Substitutions in a minibinder against a TPR-repeat protein

The target is a TPR-repeat protein from the Parcubacteria group.

Target sequence: MEHESTKEAIALNDKGNALYQLGNYQEAIKAYNEALKIDPKSVIVLNNKGNALRRMCCYMEMLEVCVEVINIDENNETARRNMAIAMPHLT

Starting binder: SEEEAKEVEEAFEEAEELLEAGEFKEAVEILKELLDRVRTPEQKKESRRLAKLLLKVFKEQAAAEAAQ

Computed backbone of the complex, before any changes:
Amino acid sequence: MEHESTKEAIALNDKGNALYQLGNYQEAIKAYNEALKIDPKSVIVLNNKGNALRRMCCYMEMLEVCVEVINIDENNETARRNMAIAMPHLT
Amino acid sequence: SEEEAKEVEEAFEEAEELLEAGEFKEAVEILKELLDRVRTPEQKKESRRLAKLLLKVFKEQAAAEAAQ
Repeated sequence: MEHESTKEAIALNDKGNALYQLGNYQEAIKAYNEALKIDPKSVIVLNNKGNALRRMCCYMEMLEVCVEVINIDENNETARRNMAIAMPHLT
Repeated sequence: SEEEAKEVEEAFEEAEELLEAGEFKEAVEILKELLDRVRTPEQKKESRRLAKLLLKVFKEQAAAEAAQ
């Protein structure tokens, strides 16, 4: 059921957030990716993944995530801000 | 405003021309300024266009650097 899948995606996102707070950014990204397998268009999870990528200085991947968020939610302010953060590191 | 929309379109066209010419730094500078302009819900199409073009510029820059 989609309601149960949404609960699983939220739980995986929460796991990712806990790992992120511990500084385990690679493991956080793995948990976020698992959540995205269930809910591929979750703007919340995509933005959380972007934050973990930023902490790892993975700026091209960070930009790719931002572009995906904008494709889903064209006026997402978090993604717009994250694009502005990534750009100077890629020039 | 109609004048702002025209300026935004001209900026996109200039960035696209710069990208085709391989002038990546100059294209990025235009797109950085556009990021501040393309903010309202009425500009939804512009947000997707901006994001796609920005990613294309950085990918082509990376490809050009790899070919050197």

All structures, and all gains or losses in binding, are computed rather than measured.

Step 1 makes V38→Y + R48→Y + A51→L in the starting binder. The V38 backbone hydrogen-bonds to target R80, R48 forms a salt bridge with target E74, and A51 lies against target V67 and I70. The set is predicted to weaken binding greatly. No reliable complex emerges, so contacts cannot identify the cause.

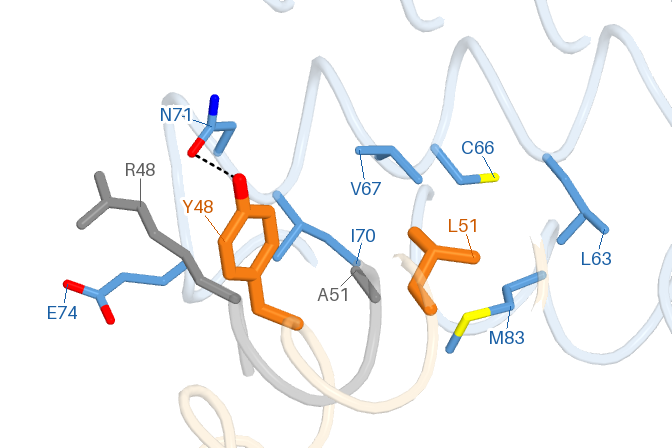
R48→Y and A51→L near target V67, I70 and E74, with old side chains gray, new ones orange and target residues blue. Throughout, dashed lines are the polar contacts of just the one model drawn; the text follows the consensus of the predictions, so the two can differ.

Step 2 makes F24→L + F58→L. F24 in helix 2 has no stable contact, while F58 in helix 3 touches target M60, L63, M87, L90 and T91. This binder is predicted to underperform the parent sequence, the best design so far. L24 reaches target T91, but L58 keeps only M60 and L90. Reduced coverage of this hydrophobic patch may contribute, although neither substitution is isolated.

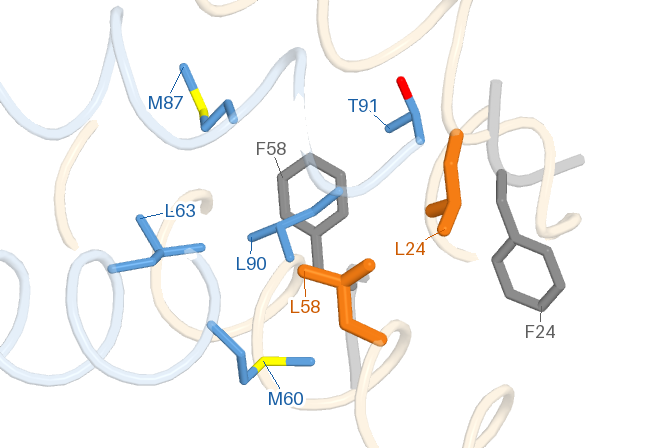
F58→L and F24→L near target M60, L90 and T91.

Step 3 makes V38→L + S47→H + F58→H. Loop residue V38 and helix 3 residue S47 hydrogen-bond to target R80 and E74 respectively, and F58 covers the hydrophobic patch. In the model, the variant binds far less favorably than the parent sequence. Its placement is uncertain, but polar histidine plausibly suits that patch poorly.

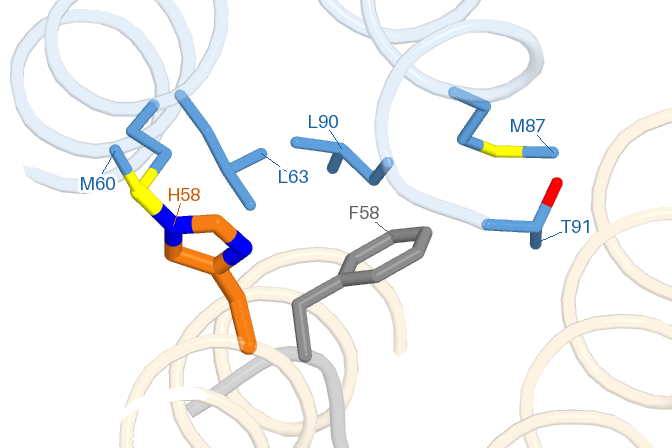
F58→H near target M60, L63, M87 and L90.

Step 4 makes L35→Y + K44→E + R48→Y. L35 in helix 2 rests on target M83 and A84; in helix 3, K44 touches target N75 and R48 pairs with E74. With these substitutions, the binder is expected to bind much worse. It shifts, bringing Y35 to target M87, E44 to R80 and Y48 to V67 and I70. The new salt bridge at R80 apparently cannot offset the displaced packing and the lost bridge to E74.

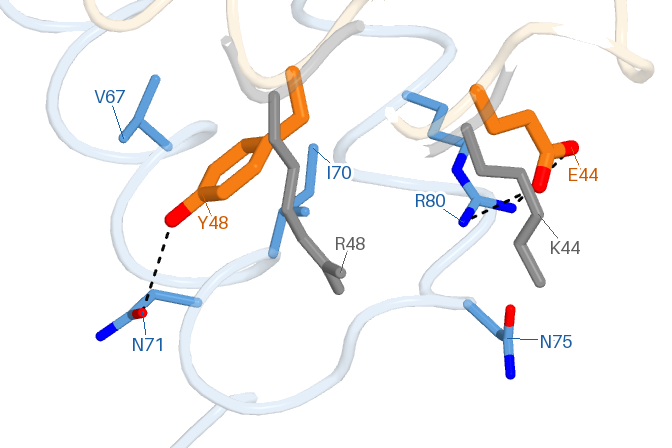
R48→Y and K44→E near target V67, I70 and R80, with the old binder overlaid on the new pose.

Step 5 makes K44→S + R48→N + L55→S in helix 3, where the old residues meet target N75, E74 and the L63/E64/V67 surface respectively. The combination sharply weakens predicted binding. The binder moves, S44 and N48 hydrogen-bond to target R80 and E74, and S55 retains only V67. Short polar side chains probably replace the lost charge pairing and hydrophobic burial poorly.

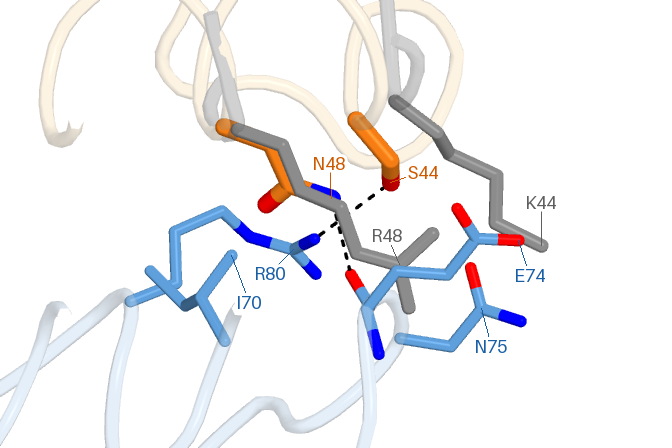
R48→N and K44→S near target I70, E74 and R80, with the old binder overlaid on the new pose.

Step 6 makes T40→Y + A51→Y + F58→W. Loop residue T40 has no lasting contact, A51 faces target V67 and I70, and F58 occupies the patch around target L90. The resulting binder falls far short of the parent sequence in predicted binding. No dependable binding mode is found; the larger rings may crowd the interface.

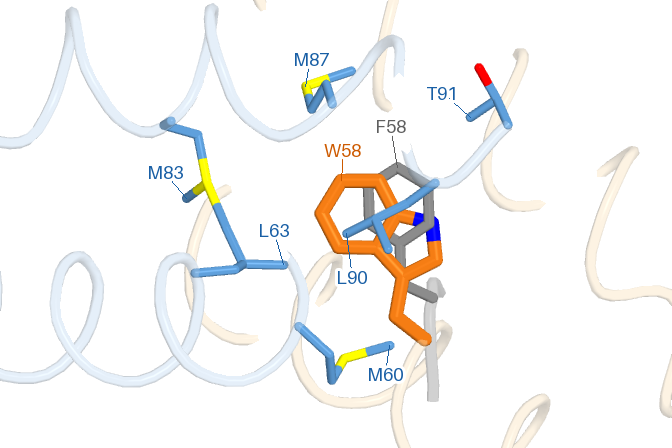
F58→W near target M60, L63, M87 and L90.

Step 7 makes L31→F + K32→V + K44→L. In helix 2, L31 has no stable contact and K32 touches target M87, while K44 in helix 3 meets target N75. The modelled variant binds more favorably and becomes the parent sequence. F31 now touches target M87, V32 meets A84 and P88, and L44 lies against E74 and N75. Binder V28 also gains target M87 and P88. Broader nonpolar packing probably outweighs the hydrogen bonds lost from binder V38 and S47, though no single substitution can be credited.

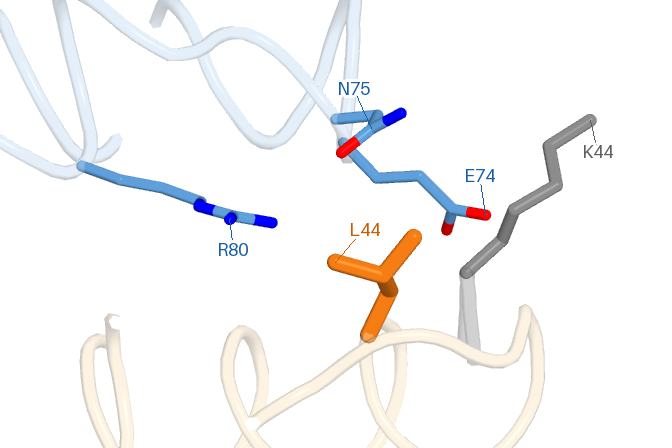
K44→L near target E74, N75 and R80.

Step 8 makes F31→V + A51→F. In the new parent sequence, F31 touches target M87 and A51 touches M83. With both changes, the binder is expected to bind far worse. Each new residue keeps the same partner, but binder L35 loses target M83 and K52 loses V67. A ring at 51 may disturb neighboring packing, while valine may cover M87 less fully.

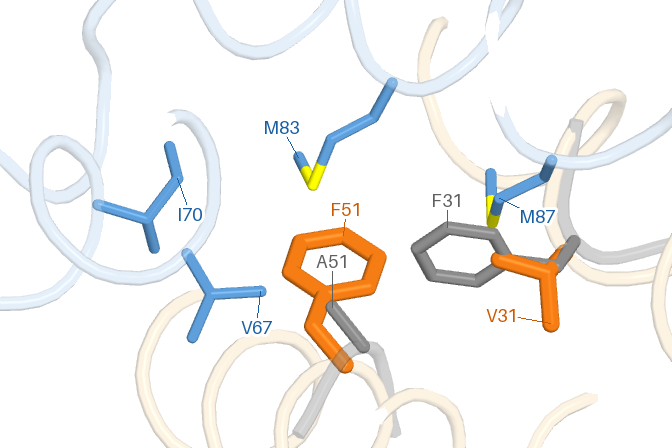
A51→F and F31→V near target V67, I70, M83 and M87.

Step 9 makes V28→L + L35→F in helix 2. V28 sits against target M87, P88 and T91, and L35 against M83 and A84. The pair greatly weakens predicted binding. The binder cannot be placed reliably, possibly because these sites have little room for larger side chains.

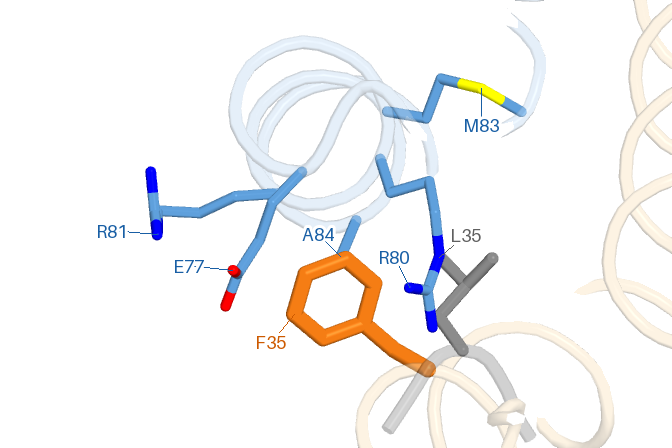
L35→F near target R80, M83 and A84.

Step 10 makes L35→F + V38→D. L35 contacts target M83 and A84, whereas V38 only grazes R80. The binder carrying both is predicted to underperform the parent sequence by a wide margin. D38 gains a salt bridge to target R80, and F35 touches R80 and M83 but not A84. Together with step 9, this suggests that phenylalanine fits position 35 poorly.

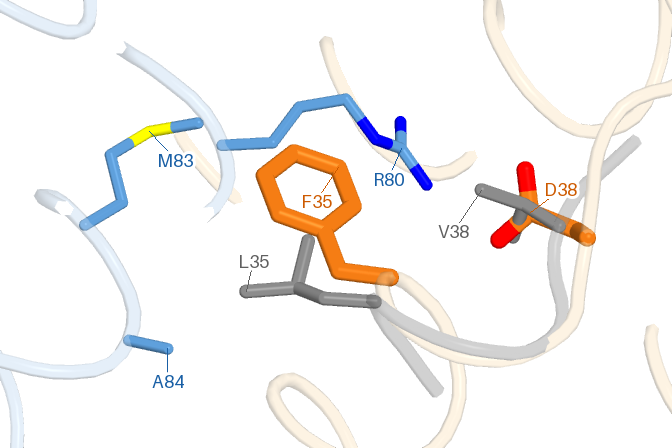
L35→F and V38→D near target R80, M83 and A84.

Step 11 makes K25→L + F31→Y + V32→Y in helix 2. K25 brushes target T91, F31 meets M87, and V32 meets A84 and P88. In the model, this variant binds much less favorably. No trustworthy complex results, but the tyrosines may bring too much bulk or polarity to a nonpolar surface.

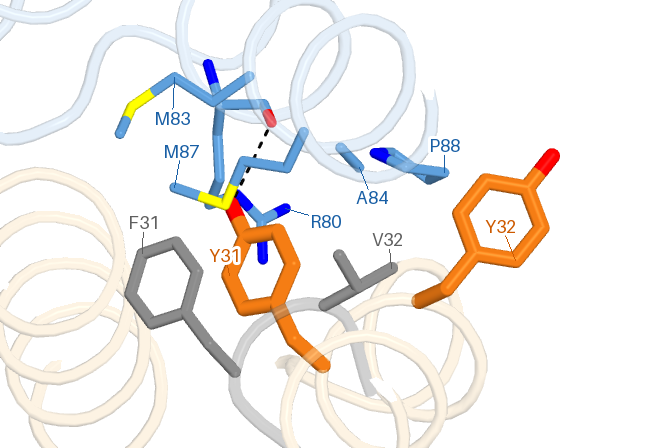
F31→Y and V32→Y near target A84, M87 and P88.

Step 12 makes V32→S + F58→L. V32 covers target A84 and P88, and F58 covers M60, L63, L90 and T91. If both are changed, the binder is expected to bind worse. S32 only skims the target and L58 retains just L90, so thinner hydrophobic packing on both helices is a likely cause.

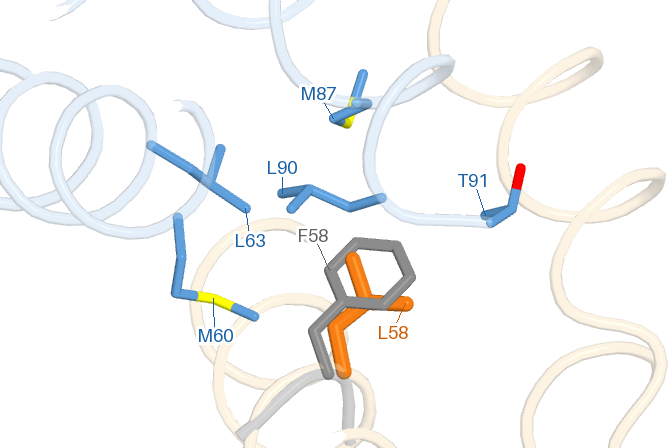
F58→L near target M60, L63, L90 and T91.

Step 13 makes K25→E + A51→F + L55→M. K25 lightly touches target T91, A51 meets M83, and L55 rests on L63, E64 and V67. These substitutions strongly weaken computed binding. F51 touches a broad surface including target L63, V67, I70 and M83, while M55 trades E64 and V67 for M60. The many contacts at 51 may reflect crowding more than fit, consistent with the other enlargements there.

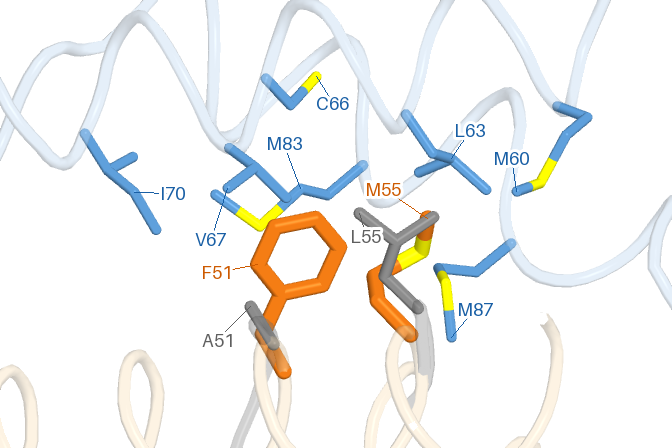
A51→F and L55→M near target M60, L63, V67 and M83.

Step 14 makes A15→V + F58→L. A15 in helix 1 has no stable target contact, and F58 touches target M60, L63, L90 and T91. This binder is predicted to outperform the parent sequence and replaces it. V15 stays off the interface, L58 keeps only target L90, and binder K25 and K52 gain target T91 and N71. The contacts do not readily explain the gain. Because F58→L also appears in steps 2 and 12, the outcome seems to depend on its companion; V15 might adjust packing within the binder.

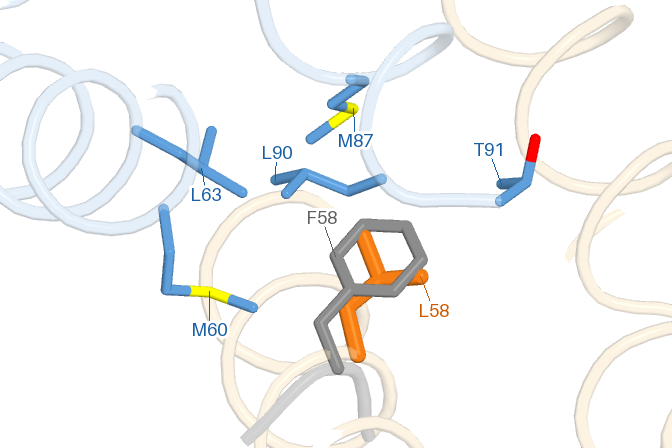
F58→L near target M60, L63, M87 and L90.

Step 15 makes L44→G + R48→S. L44 lies against target E74 and N75, and R48 touches I70 and pairs with E74. The modelled variant binds less favorably than the parent sequence. G44 makes little contact, and S48 keeps target I70 but exchanges the salt bridge for a hydrogen bond to the E74 backbone. Lost packing and charge pairing probably contribute, and glycine may loosen helix 3.

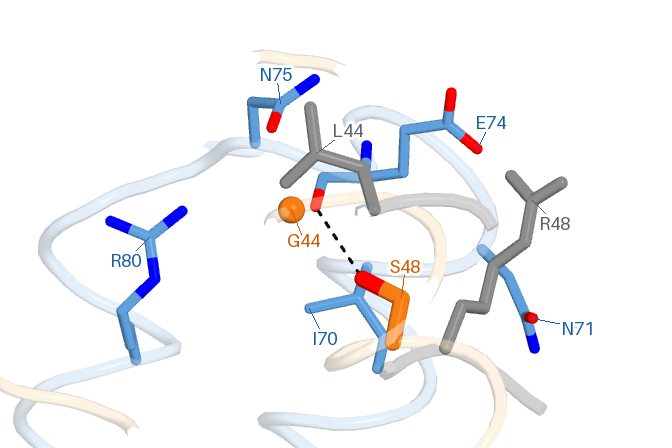
R48→S and L44→G near target I70, E74 and N75.

Step 16 makes V28→G + A62→V. V28 contacts target M87, P88 and T91, while A62 in helix 3 grazes M60. With this pair, the binder is expected to bind far worse. V62 remains peripheral, G28 scarcely reaches target M87, and binder F31, V32 and L35 lose M87, P88 and A84 respectively. Removing the side chain at 28 plausibly unsettles packing along helix 2.

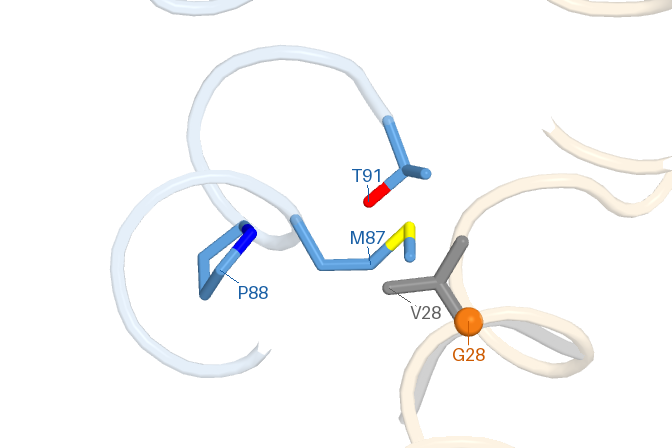
V28→G near target M87, P88 and T91.

The best predicted binder comes from step 14 and carries A15→V + L31→F + K32→V + K44→L + F58→L.

Final binder: SEEEAKEVEEAFEEVEELLEAGEFKEAVEIFVELLDRVRTPEQLKESRRLAKLLLKVLKEQAAAEAAQ

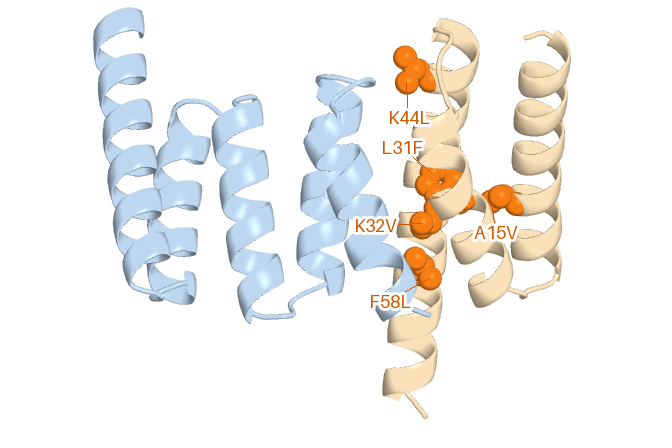
The final complex, with the target pale blue, the binder pale orange and side chains that differ from the start as orange spheres.

The predictions favor a largely nonpolar face across binder helices 2 and 3. On helix 2, V28, F31, V32 and L35 cover target M83, A84, M87 and P88. On helix 3, they favor a small residue at 51, leucines at 54 and 55 against target M87 and L63/V67, and leucine or phenylalanine at 58 near target L90, depending on context. At the edges, binder L44 meets target E74 and N75, while positively charged R48 and K59 pair with target E74 and E64.

The predictions disfavor enlarging binder position 51, placing aromatic rings at 32 or 35, replacing packing residues with glycine or serine, and giving up R48. New salt bridges to target R80 do not rescue the variants that form them. Because every step combines substitutions, these preferences for individual positions remain inferences.